# Shaping a minibinder against the VASt domain of C19A8.02

The binder covers a mixed surface on its target, the VASt domain of the uncharacterized PH domain-containing protein C19A8.02 from Schizosaccharomyces pombe. A target helix presents both nonpolar and charged side chains, and aromatic residues lie nearby. The 89-residue minibinder starts with its helices 2 and 3 against this surface.

Target sequence: LDDIVFDRVYNVSTKALFHIVFGDRSTVLSGAYNLHGVDDVEFLPWGKDPKTNLSRRYINYKVYNYDQEGQCQSYHYEDCQIMDVRNDYHLYIMTWLHHSWTLPYRDYFKIVTKTSISHLRREKSRLLISVGLEWIVKPFAISKVIEAECRKLAIKYIKTEVNFLEKATR

Starting binder sequence: MSKEEKKEKIQKKYLKKLRKVIKGLPKEQRDRLEKIMKNMKNLENDKEFDLAILALRIFFNIDLSDDKKELKKKIIKVFKEAWKDLKKV

This is the structural model for those sequences.
């Protein structure tokens, strides 16, 4: 279901790359939400998922839409990050469940971004990013079109985020 | 005439209307918009039509700047008119 949309090698250790991308002080992560033009972003503390015992946190934010008459509608969103794998020397896998930032369609699907950071050798690691959709209510007729458009949107945003990462790893 | 033949005729009508509205766009963009319209005949209810509108809004976010507001309105109008006719079948 998930398509790889980014695959690149960086001249930093696996642990260093993880902290650049997902660390508490990461500008790449905060920059991702700034790119989407969302408001009131709040990163909640890490906790444990009681079913899986994996570390997870929630990210809350708002989206404001204005109609033709200037009336404002606001939507409250909650994204989730899950640390699927954490091995400081070899491998990190993070799942990021989030919504389409353009519309409040949270009842139909969630966008799934999976990031893999893996060890190649000393001071060399590999970043893989894949994007997919988890349908809650899957329509037959239009699902492939939505998946294709969401993939294009994700690639657009990933390219901008990677520019910050490239600068941070020099 | 069968339901599916009626839906095919309606889809052809609105593909022609859409093509006139979007002829100034690059081919890649026109093809993506036409693909969304070609899926309209298979929609089963208003909720699925909302998803077609979502696909349009995602497309607009990627490729149409804010100064194309009137073009976006014309495109949405064509899709709404198409759905109105399709749901009657």
């Amino acid at each position: 279901l998930d398509d790889i949309v980014f695959d690149r090698v960086y001249n930093v250790s696996t642990k260093a790359l993880f902290h650049i991308v997902f660390g508490d002080r990461s500008t790449v992560l905060s920059g991702a939400y700034n790119l989407h033009g969302v408001d009131d972003v709040e990163f909640l503390p890490w906790g444990k998922d009681p079913k899986t015992n994996l570390s997870r946190r929630y990210i809350n934010y708002k989206v404001y839409n204005y109609d033709q008459e200037g009336q404002c509608q606001s939507y409250h969103y909650e994204d989730c990050q899950i640390m699927d794998v954490r091995n400081d020397y070899h491998l990190y896998i993070m799942t990021w469940l989030h919504h389409s930032w353009t519309l409040p369609y949270r009842d139909y699907f969630k966008i799934v971004t999976k990031t893999s950071i893996s060890h190649l050798r000393r001071e060399k690691s590999r970043l893989l990013i894949s994007v997919g959709l988890e349908w809650i209510v899957k329509p037959f007729a239009i699902s492939k079109v939505i998946e294709a458009e969401c993939r294009k949107l994700a690639i657009k945003y990933i390219k901008t985020e990677v520019n910050f990462l490239e600068k941070a790893t020099r | 005439m069968s339901k599916e033949e009626k839906k095919e005729k309606i889809q052809k009508k609105y593909l022609k209307k859409l093509r006139k509205v979007i002829k100034g766009l690059p081919k890649e963009q026109r093809d993506r918009l036409e693909k969304i319209m070609k899926n309209m005949k298979n929609l089963e209810n208003d909720k699925e039509f909302d998803l077609a509108i979502l696909a349009l809004r995602i497309f607009f976010n990627i490729d149409l700047s804010d100064d194309k507001k009137e073009l976006k309105k014309k495109i949405i109008k064509v899709f709404k008119e198409a759905w109105k006719d399709l749901k009657k079948v």

All structures and binding effects here are computed predictions, not experimental findings. Each variant is made from the running best, initially the starting design, and compared with it. Residues belong to the binder unless identified as the target's.

## Along the target helix

What does F59K do in helix 3?

Prediction: The variant is predicted to bind far more weakly and is dropped. F59 only grazes target E149, and the edited binder cannot be placed reliably, so contacts do not explain the loss. The ring may support the binder's own fold.

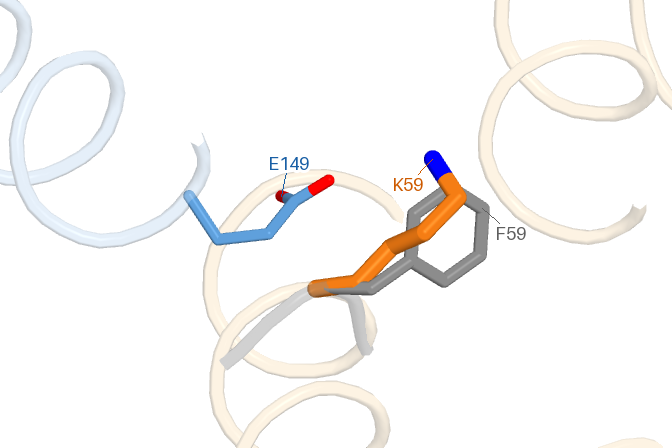
F59K beside target E149, with the old side chain gray, the new one orange and the target blue. Only one of the repeated predictions is pictured each time, with dashes for its possible hydrogen bonds; the text counts only contacts that most of the models share.

How does R32I + K35W + E48S fare across helices 2 and 3?

Prediction: Binding is expected to be far weaker, and the starting design stays. R32 forms a salt bridge with target E149, while K35 and E48 rest against target V145 and P139, respectively. The variant has no dependable pose. Losing the charge pair may contribute, but no edit is isolated.

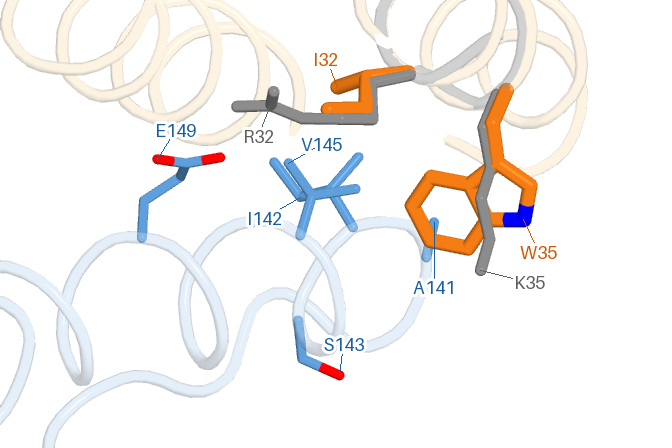
K35W and R32I near target I142, V145 and E149, with the old binder laid onto the new pose.

What follows from R32Q + I36L + L54S in the same helices?

Prediction: This variant is also predicted to bind far more weakly and is discarded. Its placement is uncertain. Serine plausibly cannot replace the nonpolar contact of L54 with target L103, Y105 and F109, and glutamine lacks the charge that pairs R32 with target E149. I36 starts with only marginal contact.

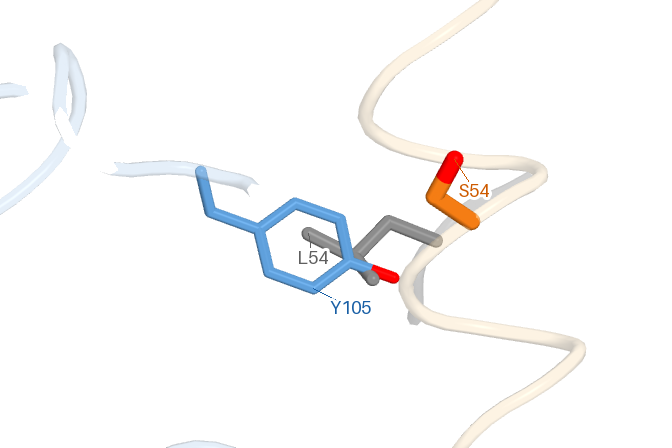
L54S near target Y105, with the old binder overlaid on the new pose.

What about D50L + I62E in helix 3?

Prediction: Modelled binding is far weaker, so neither edit is kept. D50 lies against target Y105 and hydrogen-bonds to it through the backbone, while I62 contacts target K152 and L153. No trustworthy pose emerges. A carboxylate may sit poorly beside the target's leucine, though D50L could also be responsible.

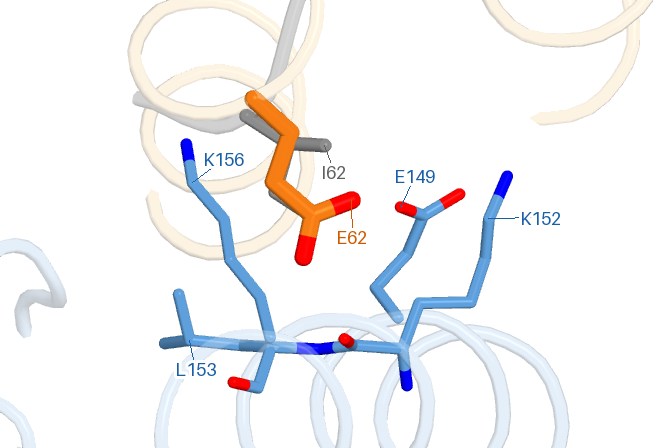
I62E among target E149, K152, L153 and K156.

How does the helix 3 pair N61K + I62T compare?

Prediction: It is predicted to bind more tightly and becomes the running best. Position 61 trades a hydrogen bond to target Y157 for packing against target L153, keeping its backbone bond to target K156. T62 preserves the isoleucine's contacts and adds its own backbone bond to target K156. Threonine, branched like isoleucine but smaller, may let the helix settle closer, although the two edits are not separated.

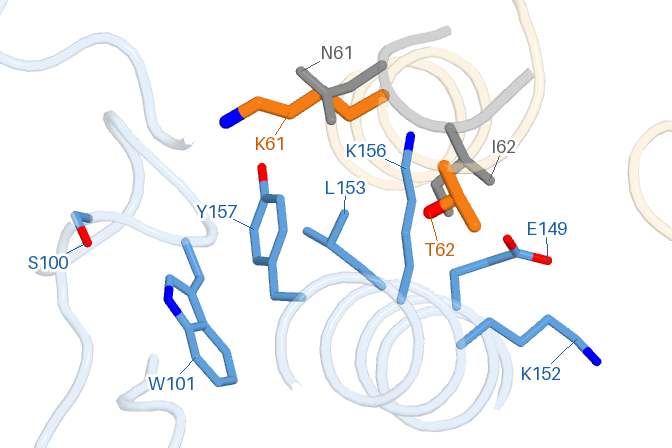
N61K and I62T with target K152, L153, K156 and Y157.

What happens with G24D + K61I + I76L, in a loop, helix 3 and helix 4?

Prediction: Weaker binding is predicted, and the edits are set aside. I61 retains contact with target L153 and K156, while positions 24 and 76 make no lasting target contact before or after. Elsewhere, E28 loses its salt bridge to target K152, one possible cost.

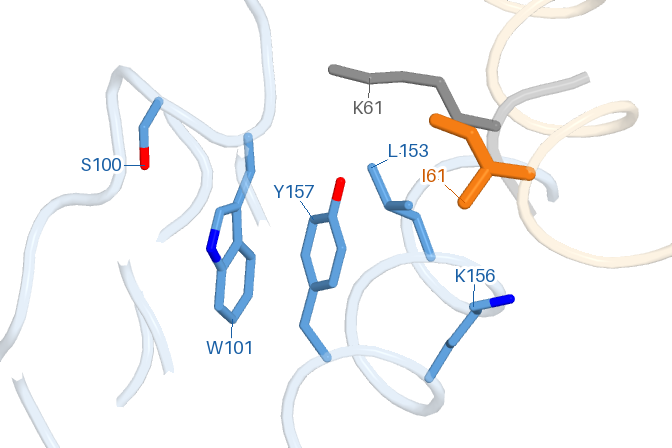
K61I near target L153, K156 and Y157.

## The aromatic patch and neighbouring loop

What does L54F do in the middle of helix 3?

Prediction: The variant is predicted to bind more weakly, so leucine stays. Both side chains meet target Y105 and F109, but with phenylalanine, L51 loses target I146 and I36 loses target V145. Despite new contacts elsewhere, the larger ring seems to disturb the surrounding fit.

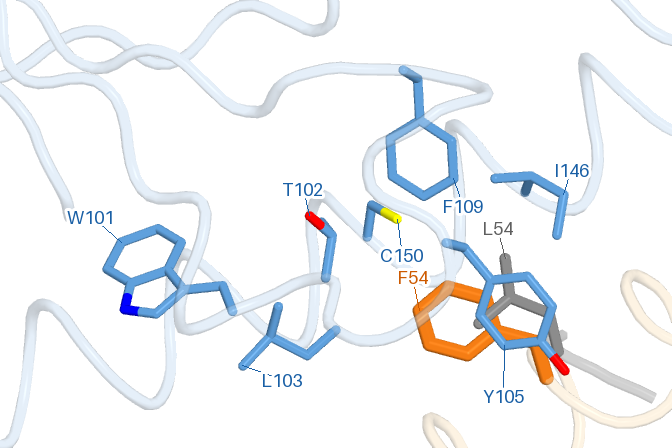
L54F among target W101, L103, Y105 and F109.

Where does N39T + E48Y, in helices 2 and 3, lead?

Prediction: Computed binding is far weaker, and the pair is dropped. Position 39 touches target I142 either way. Y48 still lies against target P139 but lacks the glutamate's hydrogen bond to the backbone of target F140. T62 also loses its bond to target K156, suggesting a shift along the interface.

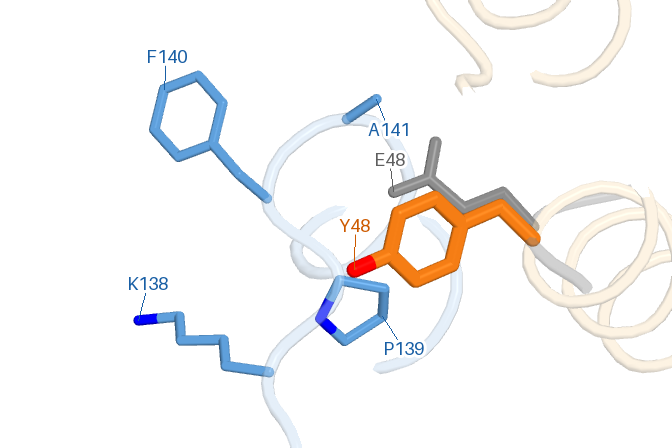
E48Y beside target K138, P139, F140 and A141.

How does E28Q + N42V + K47E affect these helices?

Prediction: The variant is expected to bind far more weakly and is not kept. Neutral Q28 gives up the salt bridge to target K152. V42 makes fuller contact with target A141 than asparagine does, position 47 remains peripheral, and E48 loses its hold on target P139 and F140. The altered charges may outweigh the added packing.

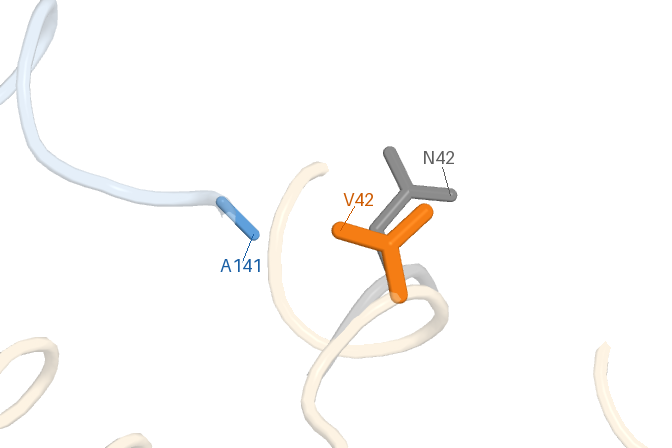
N42V next to target A141.

## The target strand, its loop and the adjoining surface

What comes of R57N + K72I + K80R, spanning helices 3 and 4?

Prediction: The variant is predicted to bind more tightly, and all three edits enter the running best. R57 only brushes target P104 and Y105, whereas N57 sits against target N65 and Y66 and hydrogen-bonds to the latter's backbone. Positions 72 and 80 go from no steady contact to I72 touching target Y66 and R80 bonding to the backbone of target Q68 and pairing with target E69. The broader footprint probably explains the gain.

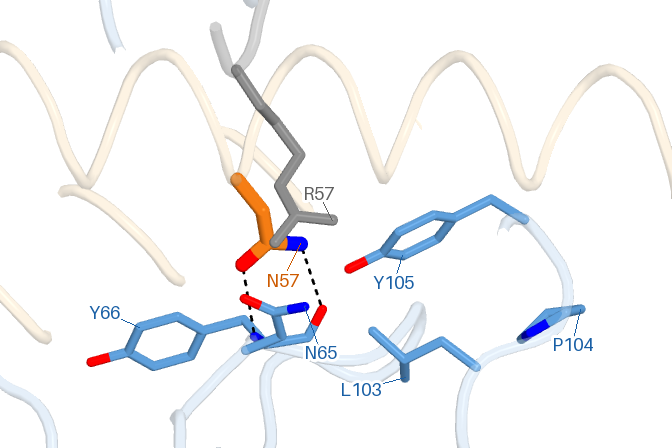
R57N with target N65, Y66, P104 and Y105.

What is the effect of K61I + I76L + R80K in those helices?

Prediction: Modelled binding is about the same, so the running best stands. I61 exchanges hydrogen bonds to target Y64, N65 and K156 for packing against target L153 and K156. L76 keeps target Y66 and G70 but loses target Q68, and K80 preserves the salt bridge to target E69. The gains and losses appear to balance.

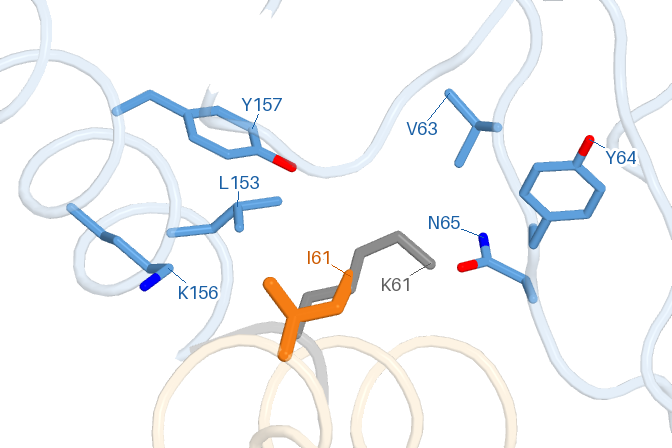
K61I among target Y64, N65, L153 and K156.

And A52I + I72P + R80K, also in helices 3 and 4?

Prediction: Essentially unchanged binding is expected, and the edits are not adopted. Position 52 hardly reaches the target with either side chain. P72 still meets target Y66, and K80 still pairs with target E69, suggesting that either positive side chain serves there.

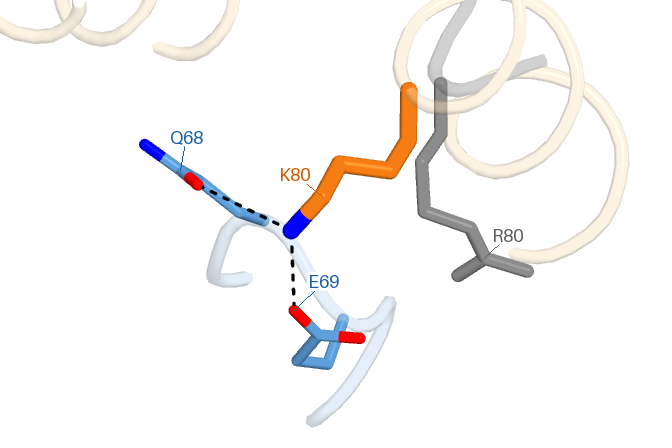
R80K beside target Q68 and E69.

How does L51F + N57L fare in helix 3?

Prediction: It is predicted to bind slightly more weakly and is left behind. L51 contacts target Y108 and I142, while F51 keeps the tyrosine, loses the isoleucine and reaches target V137, P139 and I146. L57 still touches target Y66, but its nonpolar side chain cannot hydrogen-bond to that backbone, which may offset the wider packing.

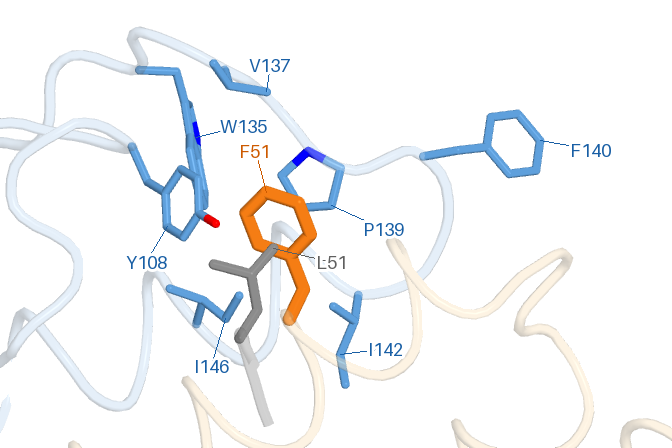
L51F among target Y108, V137, P139, I142 and I146.

What does N57R do alone?

Prediction: Restoring arginine is predicted to weaken binding, so N57 stays. Both residues make the same kinds of contact with target N65 and Y66. However, F49 loses target Q68, K47 loses target Y108, and K61 loses its bond to target Y64. The compact asparagine may let its neighbours fit better.

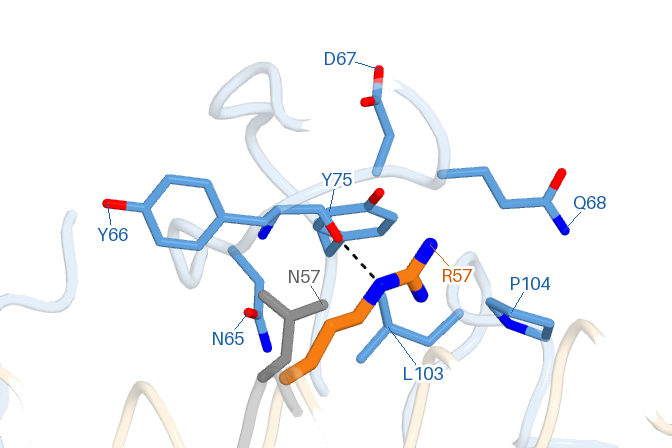
N57R near target N65, Y66, D67 and Q68.

## The flanks of the target helix

What happens with N57R + T62K in helix 3?

Prediction: The variant is expected to bind far more weakly and is rejected. No reliable pose shows what replaces the contacts of T62 with target K152, L153 and K156. Since N57R alone costs less, T62K probably adds to the loss, perhaps through crowding or repulsion by the target's lysines.

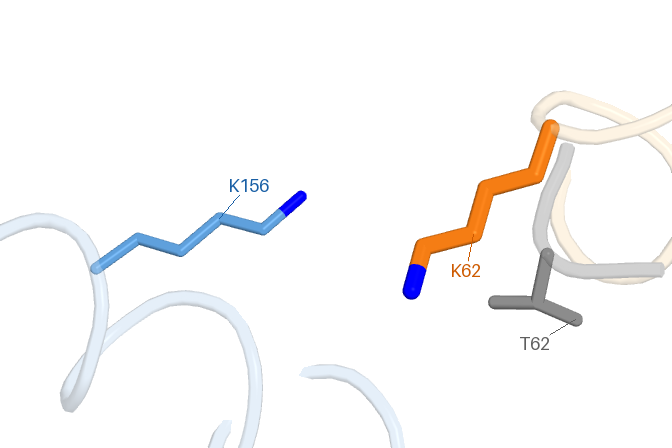
T62K near target K156, with the old binder superimposed on the new pose.

What does N39F bring to helix 2?

Prediction: Computed binding stays about level, and the edit is not retained. Asparagine contacts target I142, and the ring extends this to target A141 and V145. The contacts do not explain why the extra coverage brings no benefit.

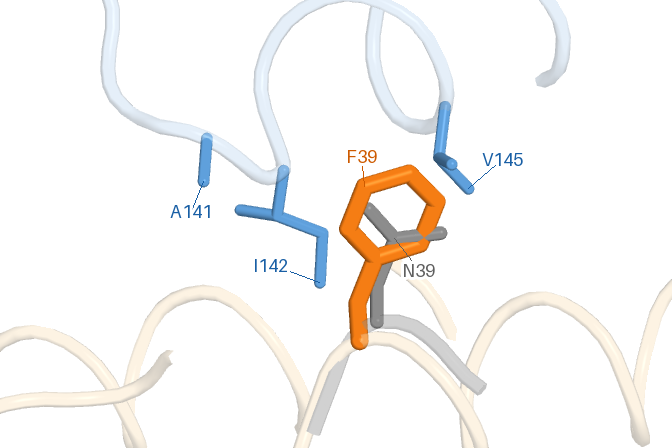
N39F beside target A141, I142 and V145.

How does K61N + I72K, restoring two starting residues, compare?

Prediction: It is predicted to bind about as tightly, leaving the running best in place. N61 keeps hydrogen bonds to target N65 and K156 but not target Y64. K72 lies against target Y66 as isoleucine does, presumably through its hydrocarbon stem. Neither K61 nor I72 appears essential in this setting.

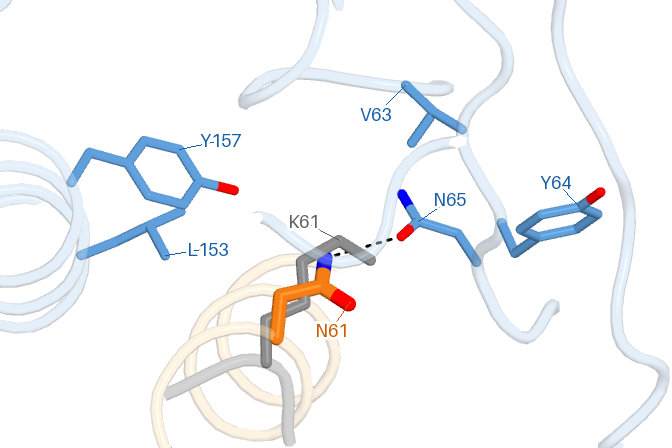
K61N with target Y64, N65, L153 and Y157.

What does N39T do alone in helix 2?

Prediction: The variant is predicted to bind slightly more tightly and becomes the running best. T39 keeps target I142 and adds target V145, while D50 gains a backbone hydrogen bond to target Y105. Phenylalanine reaches these helix residues too without a gain, so threonine's compact shape may matter. The result also points to E48Y as the likely liability in N39T + E48Y, although the background differs.

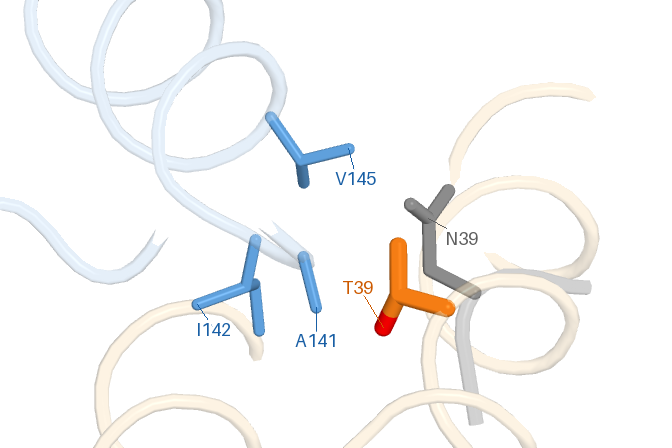
N39T beside target A141, I142 and V145.

## The whole interface

The overall best design carries N39T + R57N + N61K + I62T + K72I + K80R. It is predicted to bind far more tightly than the starting design, and its interface is modelled with confidence.

Final binder sequence: MSKEEKKEKIQKKYLKKLRKVIKGLPKEQRDRLEKIMKTMKNLENDKEFDLAILALNIFFKTDLSDDKKELIKKIIKVFREAWKDLKKV

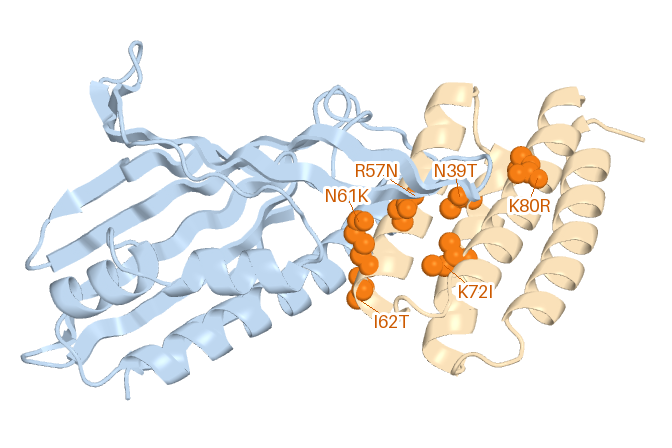
The final complex, with the target pale blue, the binder pale orange and side chains that differ from the start as orange spheres.

The predictions favor a nonpolar centre on helix 3. L51 sits among target Y108, P139, I142 and I146, L54 meets target Y105 and F109, and I58 lies against target C150 and L153. Leucine is preferred to phenylalanine at 54, and phenylalanine strongly to lysine at 59.

Around this centre, they favor compact side chains: threonine at 39 against target I142 and V145, asparagine at 57 against the target strand at Y66, and an uncharged residue such as threonine at 62. Helix 4 extends the interface, with I76 against target Y66 and either arginine or lysine at 80 pairing with target E69. Positions 61 and 72 tolerate several chemistries in the combinations tried.

The predictions also favor keeping E28 and R32 opposite target K152 and E149, and E48 beside target P139. Every variant that replaces one of these three, or puts a charge at 62, is predicted to bind far more weakly. Those variants all carry other edits, so the individual causes remain uncertain, but such changes are best avoided.